User: The target is a CsbD-like domain-containing protein from Desulfuromonadales: MTNEELRARWHQLRGLAREFWGELTGDDVNFIGGQRELLVGKLEEKYGMSREEAEKQVEEFFNSVAGPEA

The starting antibody Fv is: VH: QVQLVQSGAEVKKPGSSVKVSCKASGYTFTNYNINWVRQAPGQGLEYLGIIRTKIDQTNYNEKFKGRVTITADKSTSTAYMELSSLRSEDTAVYYCARSYAIIELVDDPFDVWGQGTMVTVSS VL: DVVMTQSPLSLPVTLGQPASISCRSSQSLDDGDESRDFYWFQQRPGQSPRRLIYQASKRSSGVPDRFSGSGSGTDFTLKISRVEAEDVGVYYCMQTLENPPTFGQGTKLEIK

Structure prediction before any mutation:
């Protein structure tokens, strides 16, 4: 998912993101606003994980919400 | 005929555990997550947790963390909720409910609920 | 946790008359102009909850148009324009903006 696609689809993804990452608050998802770097940064902040771990989880999240063809 | 069918009623003693099943049919199991909610007699609804069925990832209400375990078996399209160290205040009807897991289905959560499983905890 | 407070808790209504149920959250559920994280459920006697309204105002499939939802921020309303006998039950609001999701305490609708 490109940065532009993420920004455009964030209203669709934000609820799924909060289910995936239970420590994210409503203020966090508003701050992120579909910006990948801010999402990674919030994961580092909220979970104390490395940037590498955060980017891996972001990739896992996107793969998990990308369903098969309808 | 999308449906979630839960296991039957249980009577348990304090200190024991209960495991409730929720079998899904009529849809692709990994396209939806399974949530668990309970309702004590004469009270409202209380959220327990969720499992992301595609990747077996769980999130629990902190009130129940340490006592609740949610799992899924993709081969049987079945989710399970186990509550341990049961107390009398755990007496409730336990429900499973699906929510969307993939972006094509966004904006349609909690559309299908199981029939409920009564768990009675008494001495 | 976000506290959801419903009013009234008991609602006796004459058949064919309108009904209105209020739900107030302890913090704003506003995420821009969309209230995507607010729901109304109906629980008929002896049945599981049924989603009536999602995104504060959108009716679920199969829900009659006499049901309508409105509101934003902290104040939300469910309206039934003409109550029918099948509408008896308990109505719950729910938020999913903050973890954990939380429900209102319920409003029992009865025909008087």
């Amino acid at each position: 998912m490109t940065n532009e696609e993420l920004r455009a689809r964030w209203h669709q993804l934000r609820g799924l993101a909060r289910e995936f990452w239970g420590e994210l608050t409503g203020d966090d998802v508003n701050f992120i606003g579909g910006q990948r770097e801010l999402l990674v940064g919030k994961l580092e902040e909220k979970y104390g994980m490395s940037r590498e771990e955060a980017e891996k989880q972001v990739e896992e999240f996107f793969n998990s919400v990308a369903g098969p063809e309808a | 005929q999308v449906q979630l069918v839960q296991s039957g009623a249980e009577v348990k003693k304090p200190g024991s555990s209960v495991k409730v099943s929720c079998k899904a049919s009529g849809y692709t199991f990994t396209n939806y997550n399974i949530n668990w909610v309970r309702q004590a007699p004469g009270q409202g609804l209380e959220y327990l947790g969720i499992i992301r069925t595609k990747i077996d990832q769980t999130n629990y209400n902190e009130k129940f963390k340490g006592r609740v375990t949610i799992t899924a078996d993709k081969s049987t399209s079945t989710a399970y909720m186990e509550l341990s160290s049961l107390r009398s205040e755990d007496t409730a009807v336990y429900y499973c409910a699906r929510s969307y897991a993939i972006i094509e289905l966004v904006d349609d959560p909690f559309d299908v609920w199981g029939q409920g499983t009564m768990v009675t905890v008494s001495s | 946790d976000v506290v959801m407070t419903q009013s009234p808790l008991s609602l006796p209504v004459t058949l064919g008359q309108p009904a209105s149920i209020s739900c107030r959250s302890s913090q704003s559920l506003d995420d821009g102009d969309e209230s995507r994280d607010f729901y109304w459920f109906q629980q008929r006697p002896g049945q599981s909850p049924r989603r009536l309204i999602y995104q504060a105002s959108k009716r679920s499939s199969g829900v009659p148009d006499r049901f309508s939802g409105s509101g934003s921020g902290t104040d939300f309303t469910l309206k039934i324009s003409r109550v029918e006998a099948e509408d008896v039950g308990v109505y719950y609001c729910m938020q999913t903006l903050e973890n954990p999701p939380t429900f209102g305490q319920g409003t029992k609708l009865e025909i008087k």

Where do they meet?

Reply: The structures and the effect of every mutation are inferred from computation, not measured. Numbering is sequential along each chain, and binder residues are marked heavy or light.

The site is mostly helical. CDR-H2 covers target E19, F20 and S64, while CDR-H3 lies against target R9, Q12, L13, L16 and V65. The light chain meets target R14, R18 and the loop around G22 and T25.

User: What does light R36T do?

Reply: Light R36, in CDR-L1, only grazes target H11. The variant ranks about level with the start, which remains the running best. Threonine makes no steady contact, and heavy Y100 loses its packing on target L16, so neither contact appears essential.

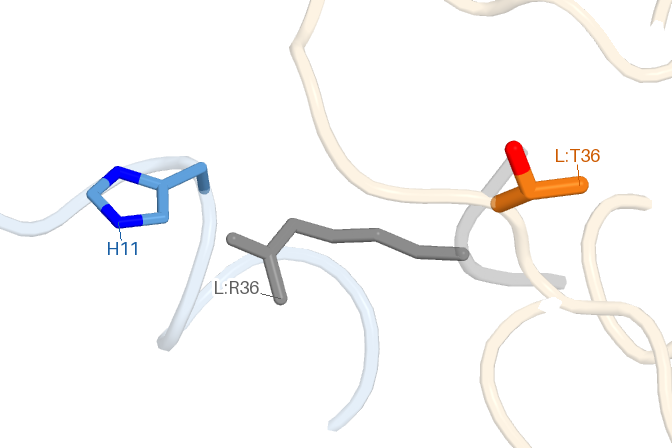
Light R36T beside target H11, with the old side chain gray, the new one orange and target residues blue. Throughout, dashed lines are the polar contacts of just the one model drawn; the discussion ignores those that don't recur across predictions.

User: And light E34L?

Reply: This CDR-L1 glutamate also just brushes target H11. Predicted affinity is essentially unchanged, so the mutation is left out. Leucine finds no lasting partner, which suggests a peripheral position.

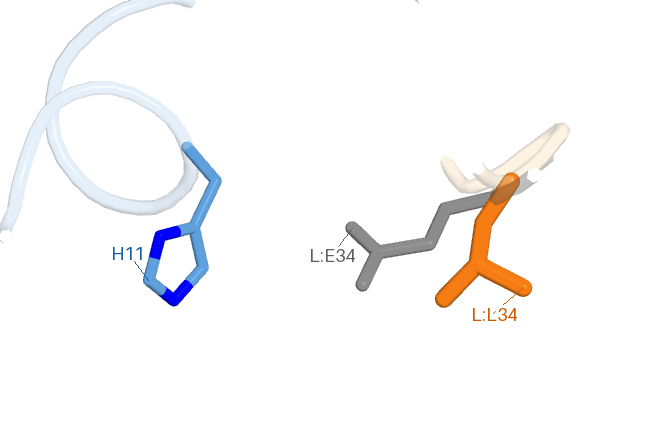
Light E34L beside target H11.

User: What about heavy R52Y?

Reply: Heavy R52, in CDR-H2, forms a salt bridge with target E19, packs against F20 and hydrogen-bonds to S64. Tyrosine scores far below the start and is dropped. There is no reliable pose to inspect, but a rigid ring may fit poorly where a flexible chain lay.

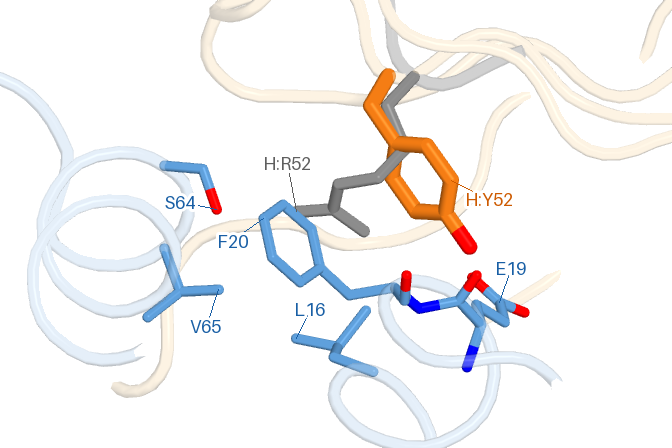
Heavy R52Y with target E19, F20 and S64.

User: How does light N99M fare?

Reply: The CDR-L3 asparagine hydrogen-bonds to the backbone of target R18 and G22. The variant ranks worse, so asparagine stays. The new pose is uncertain, though methionine lacks the amide that makes those bonds, a plausible cause.

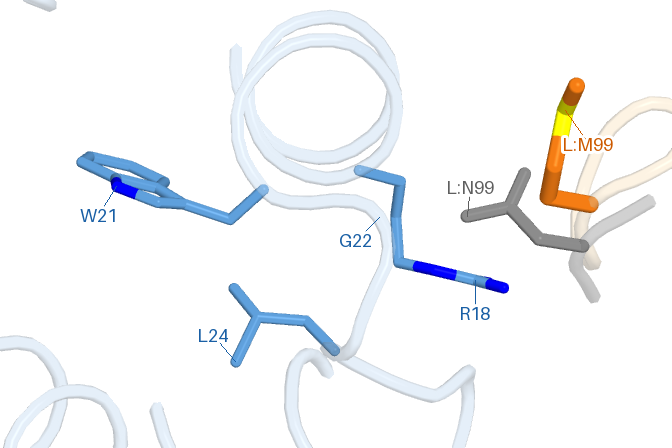
Light N99M with target R18, W21, G22 and L24.

User: What happens with heavy Q57R?

Reply: Heavy Q57, in CDR-H2, rests against target F20 and hydrogen-bonds to its backbone. The modelled interaction gets much stronger, making this the running best. Arginine keeps both contacts and adds a hydrogen bond to the target's own Q57. Heavy I55 gains packing on target E60, while heavy R52 loses its bond to target S64. Arginine's reach probably helps, and its charge may suit the nearby glutamates.

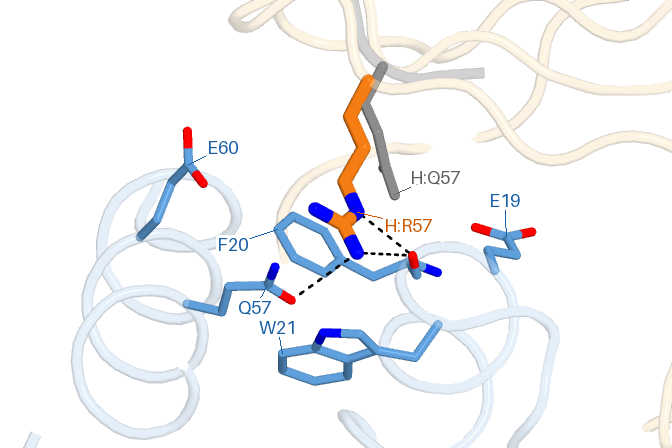
Heavy Q57R with target E19, F20, Q57 and E60.

User: And heavy E104W?

Reply: This CDR-H3 glutamate lightly touches target R9, V65, A66 and G67. Tryptophan is expected to hurt and is not kept. It does pack against target G67, so the contacts alone don't explain the decline.

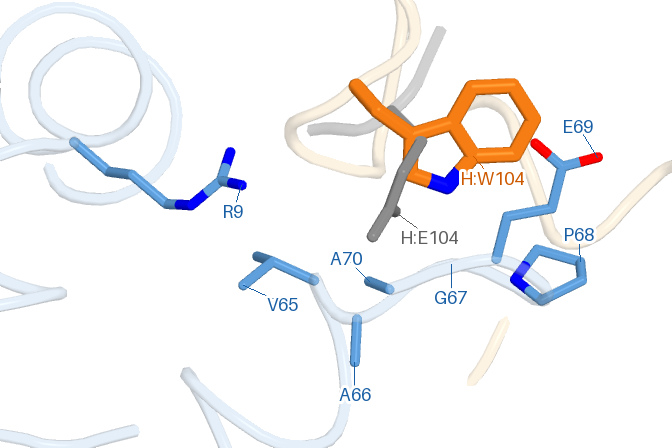
Heavy E104W with target R9 and V65 through A70.

User: What does light L97E change?

Reply: Light L97, in CDR-L3, hydrogen-bonds through its backbone to target R18. The variant scores about even with the running best, so leucine stays. Glutamate keeps that bond and adds salt bridges to target R14 and R18, while heavy N59 gains bonds to the backbone of target F20 and G22. The cost of pulling charged groups out of water may cancel the gain.

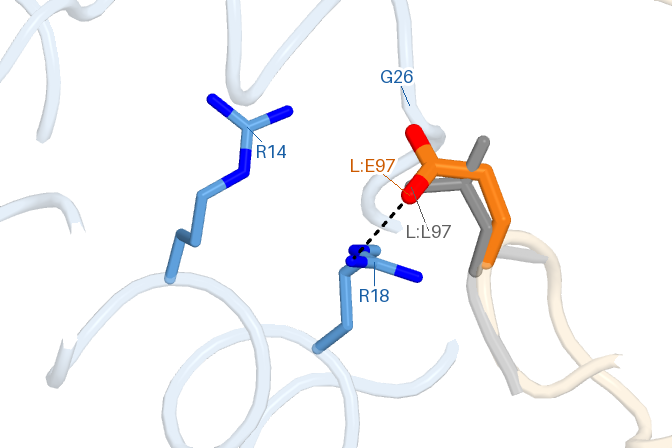
Light L97E with target R14, R18 and G26.

User: And light L97I?

Reply: The starting point is again leucine's backbone bond to target R18. The ranking hardly moves, and the running best stands. Isoleucine makes the same bond, as might be expected of a main-chain contact.

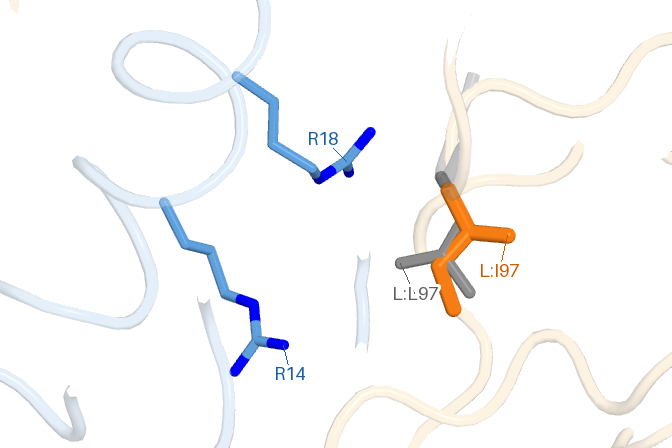
Light L97I with target R14 and R18.

User: How about heavy R57Y?

Reply: The arginine lies against target F20 and hydrogen-bonds to that residue's backbone and to target Q57. Predicted affinity is far lower with tyrosine, so arginine is retained. No dependable pose emerges; presumably a neutral ring cannot reproduce arginine's charge and bonding geometry.

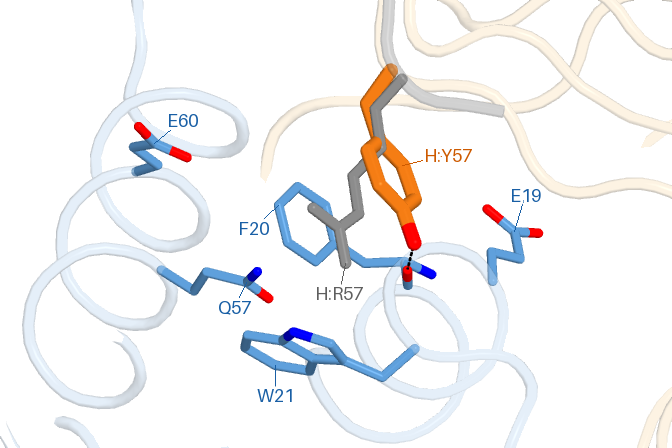
Heavy R57Y with target F20, Q57 and E60.

User: What about heavy A101W?

Reply: This CDR-H3 alanine makes marginal contact with target L16, S64 and V65. The variant ranks far worse and is set aside. Its placement is too uncertain to read contacts from, but the space may be too tight for tryptophan.

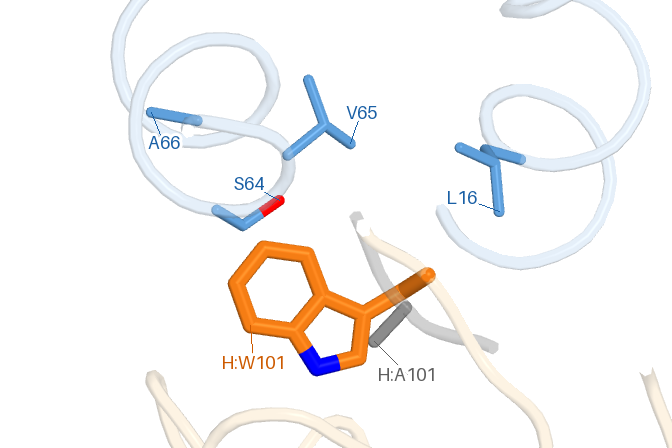
Heavy A101W with target L16, S64, V65 and A66.

User: And next door, heavy Y100P?

Reply: Heavy Y100 packs against target L16. Proline is expected to help, and it joins heavy Q57R in the running best. It only skims target L16 and E19, so direct contact doesn't account for the gain. It may instead hold CDR-H3 in a suitable shape.

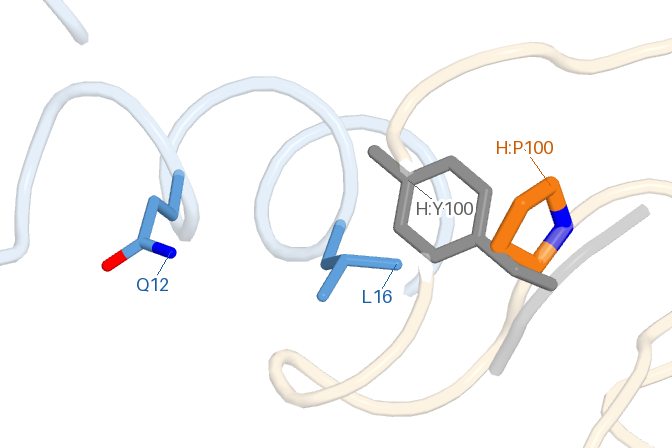
Heavy Y100P with target Q12 and L16.

User: What does light D31G do?

Reply: The CDR-L1 aspartate leans on target R14 and forms a salt bridge with it. The modelled interaction is about as strong with glycine, which is not carried forward. Glycine's backbone hydrogen-bonds to target R14, perhaps making up for the lost bridge.

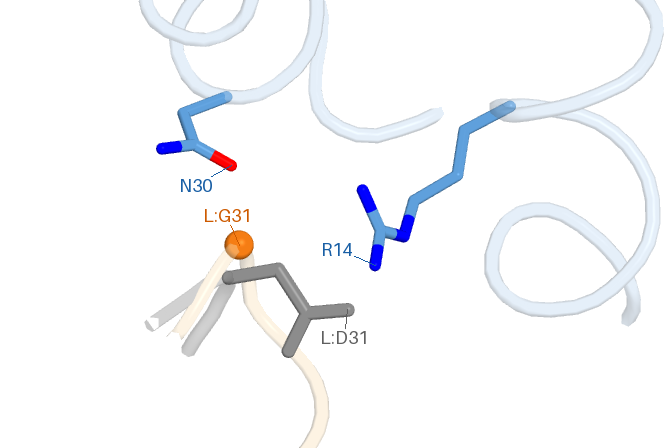
Light D31G with target R14 and N30.

User: How does heavy R57T compare?

Reply: Here arginine engages target F20, by packing and a hydrogen bond, along with target Q57. Threonine scores far below the running best and is discarded. It scarcely reaches target F20 and makes neither hydrogen bond, although heavy K54 gains packing on target S64. Threonine is probably too short.

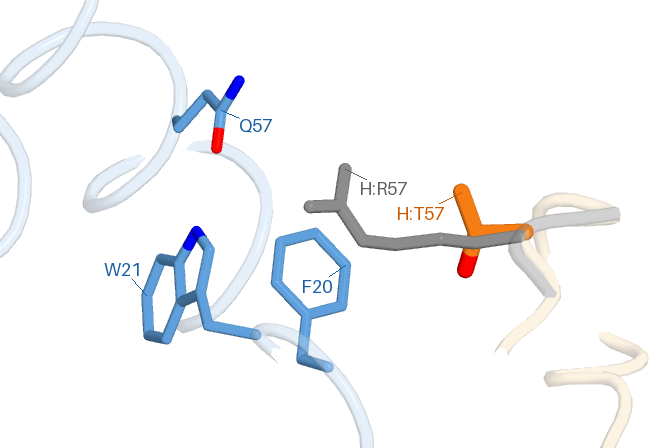
Heavy R57T with target F20, W21 and Q57.

User: And light L97G?

Reply: Leucine's contact is still the backbone bond to target R18. Predicted affinity is higher with glycine, so this becomes the running best. The bond persists, heavy N59 gains one to the backbone of target R18, and heavy V106 now packs against target L16. Since glutamate and isoleucine make little difference, removing the side chain or freeing the backbone may let the neighbouring loops settle closer.

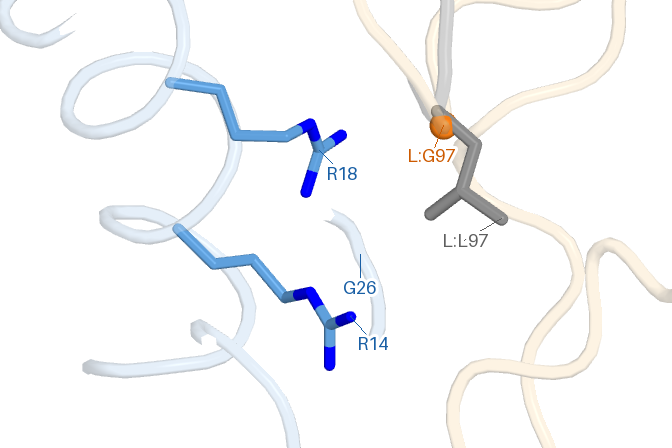
Light L97G with target R14, R18 and G26.

User: What about heavy R52L?

Reply: In the running best, heavy R52 only packs against target F20, without its earlier salt bridge. Leucine ranks about the same and is not adopted. It packs against target E19 and F20. Heavy K54 gains packing on target S64 and a bond to its backbone, while heavy N33 loses its bond to target E19. Aliphatic packing seems sufficient here, though tyrosine's result comes from a different background, so the two are not directly comparable.

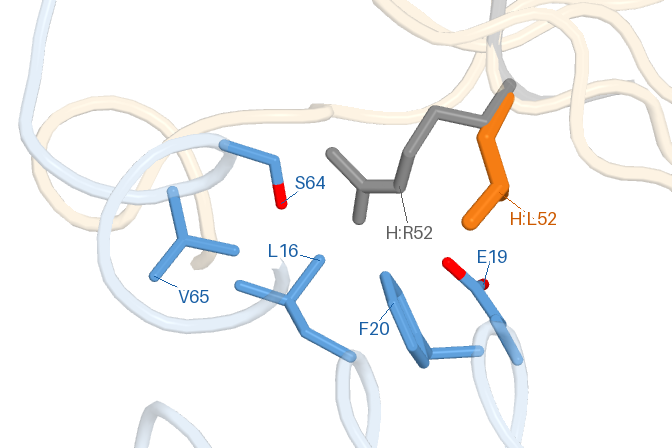
Heavy R52L with target E19, F20 and S64.

User: Which design is best overall?

Reply: The one carrying heavy Q57R + heavy Y100P + light L97G, which ranks far better than the start: VH: QVQLVQSGAEVKKPGSSVKVSCKASGYTFTNYNINWVRQAPGQGLEYLGIIRTKIDRTNYNEKFKGRVTITADKSTSTAYMELSSLRSEDTAVYYCARSPAIIELVDDPFDVWGQGTMVTVSS VL: DVVMTQSPLSLPVTLGQPASISCRSSQSLDDGDESRDFYWFQQRPGQSPRRLIYQASKRSSGVPDRFSGSGSGTDFTLKISRVEAEDVGVYYCMQTGENPPTFGQGTKLEIK

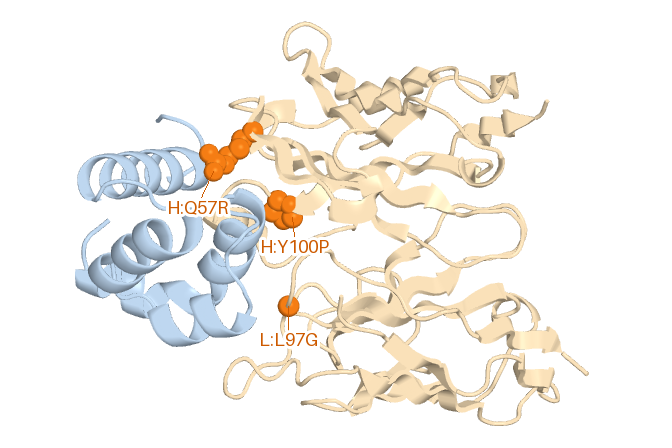
The final complex, with the target pale blue, the binder pale orange and side chains that differ from the start as orange spheres.

User: So what does this target want from a binder?

Reply: The predictions favor hydrogen bonds to the target's backbone from R18 to G26, supplied by heavy R57, heavy N59, light E98 and light N99. Heavy N33 bonds to target E19, and light D37 pairs with target R18. Aliphatic side chains provide much of the packing: heavy I50 and I55 around target E19 and F20, and heavy I102, I103 and V106 across target R9 to L16 and around V65.

The clearest preference is arginine at heavy 57, followed by proline at heavy 100 and glycine at light 97. Heavy 52 accepts arginine or leucine. The predictions also favor keeping heavy 101 small and an amide at light 99, and avoiding tyrosine at heavy 52 or 57, threonine at heavy 57, and tryptophan at heavy 101 or 104. Extra salt bridges from light 97 and the CDR-L1 mutations tried bring no predicted gain.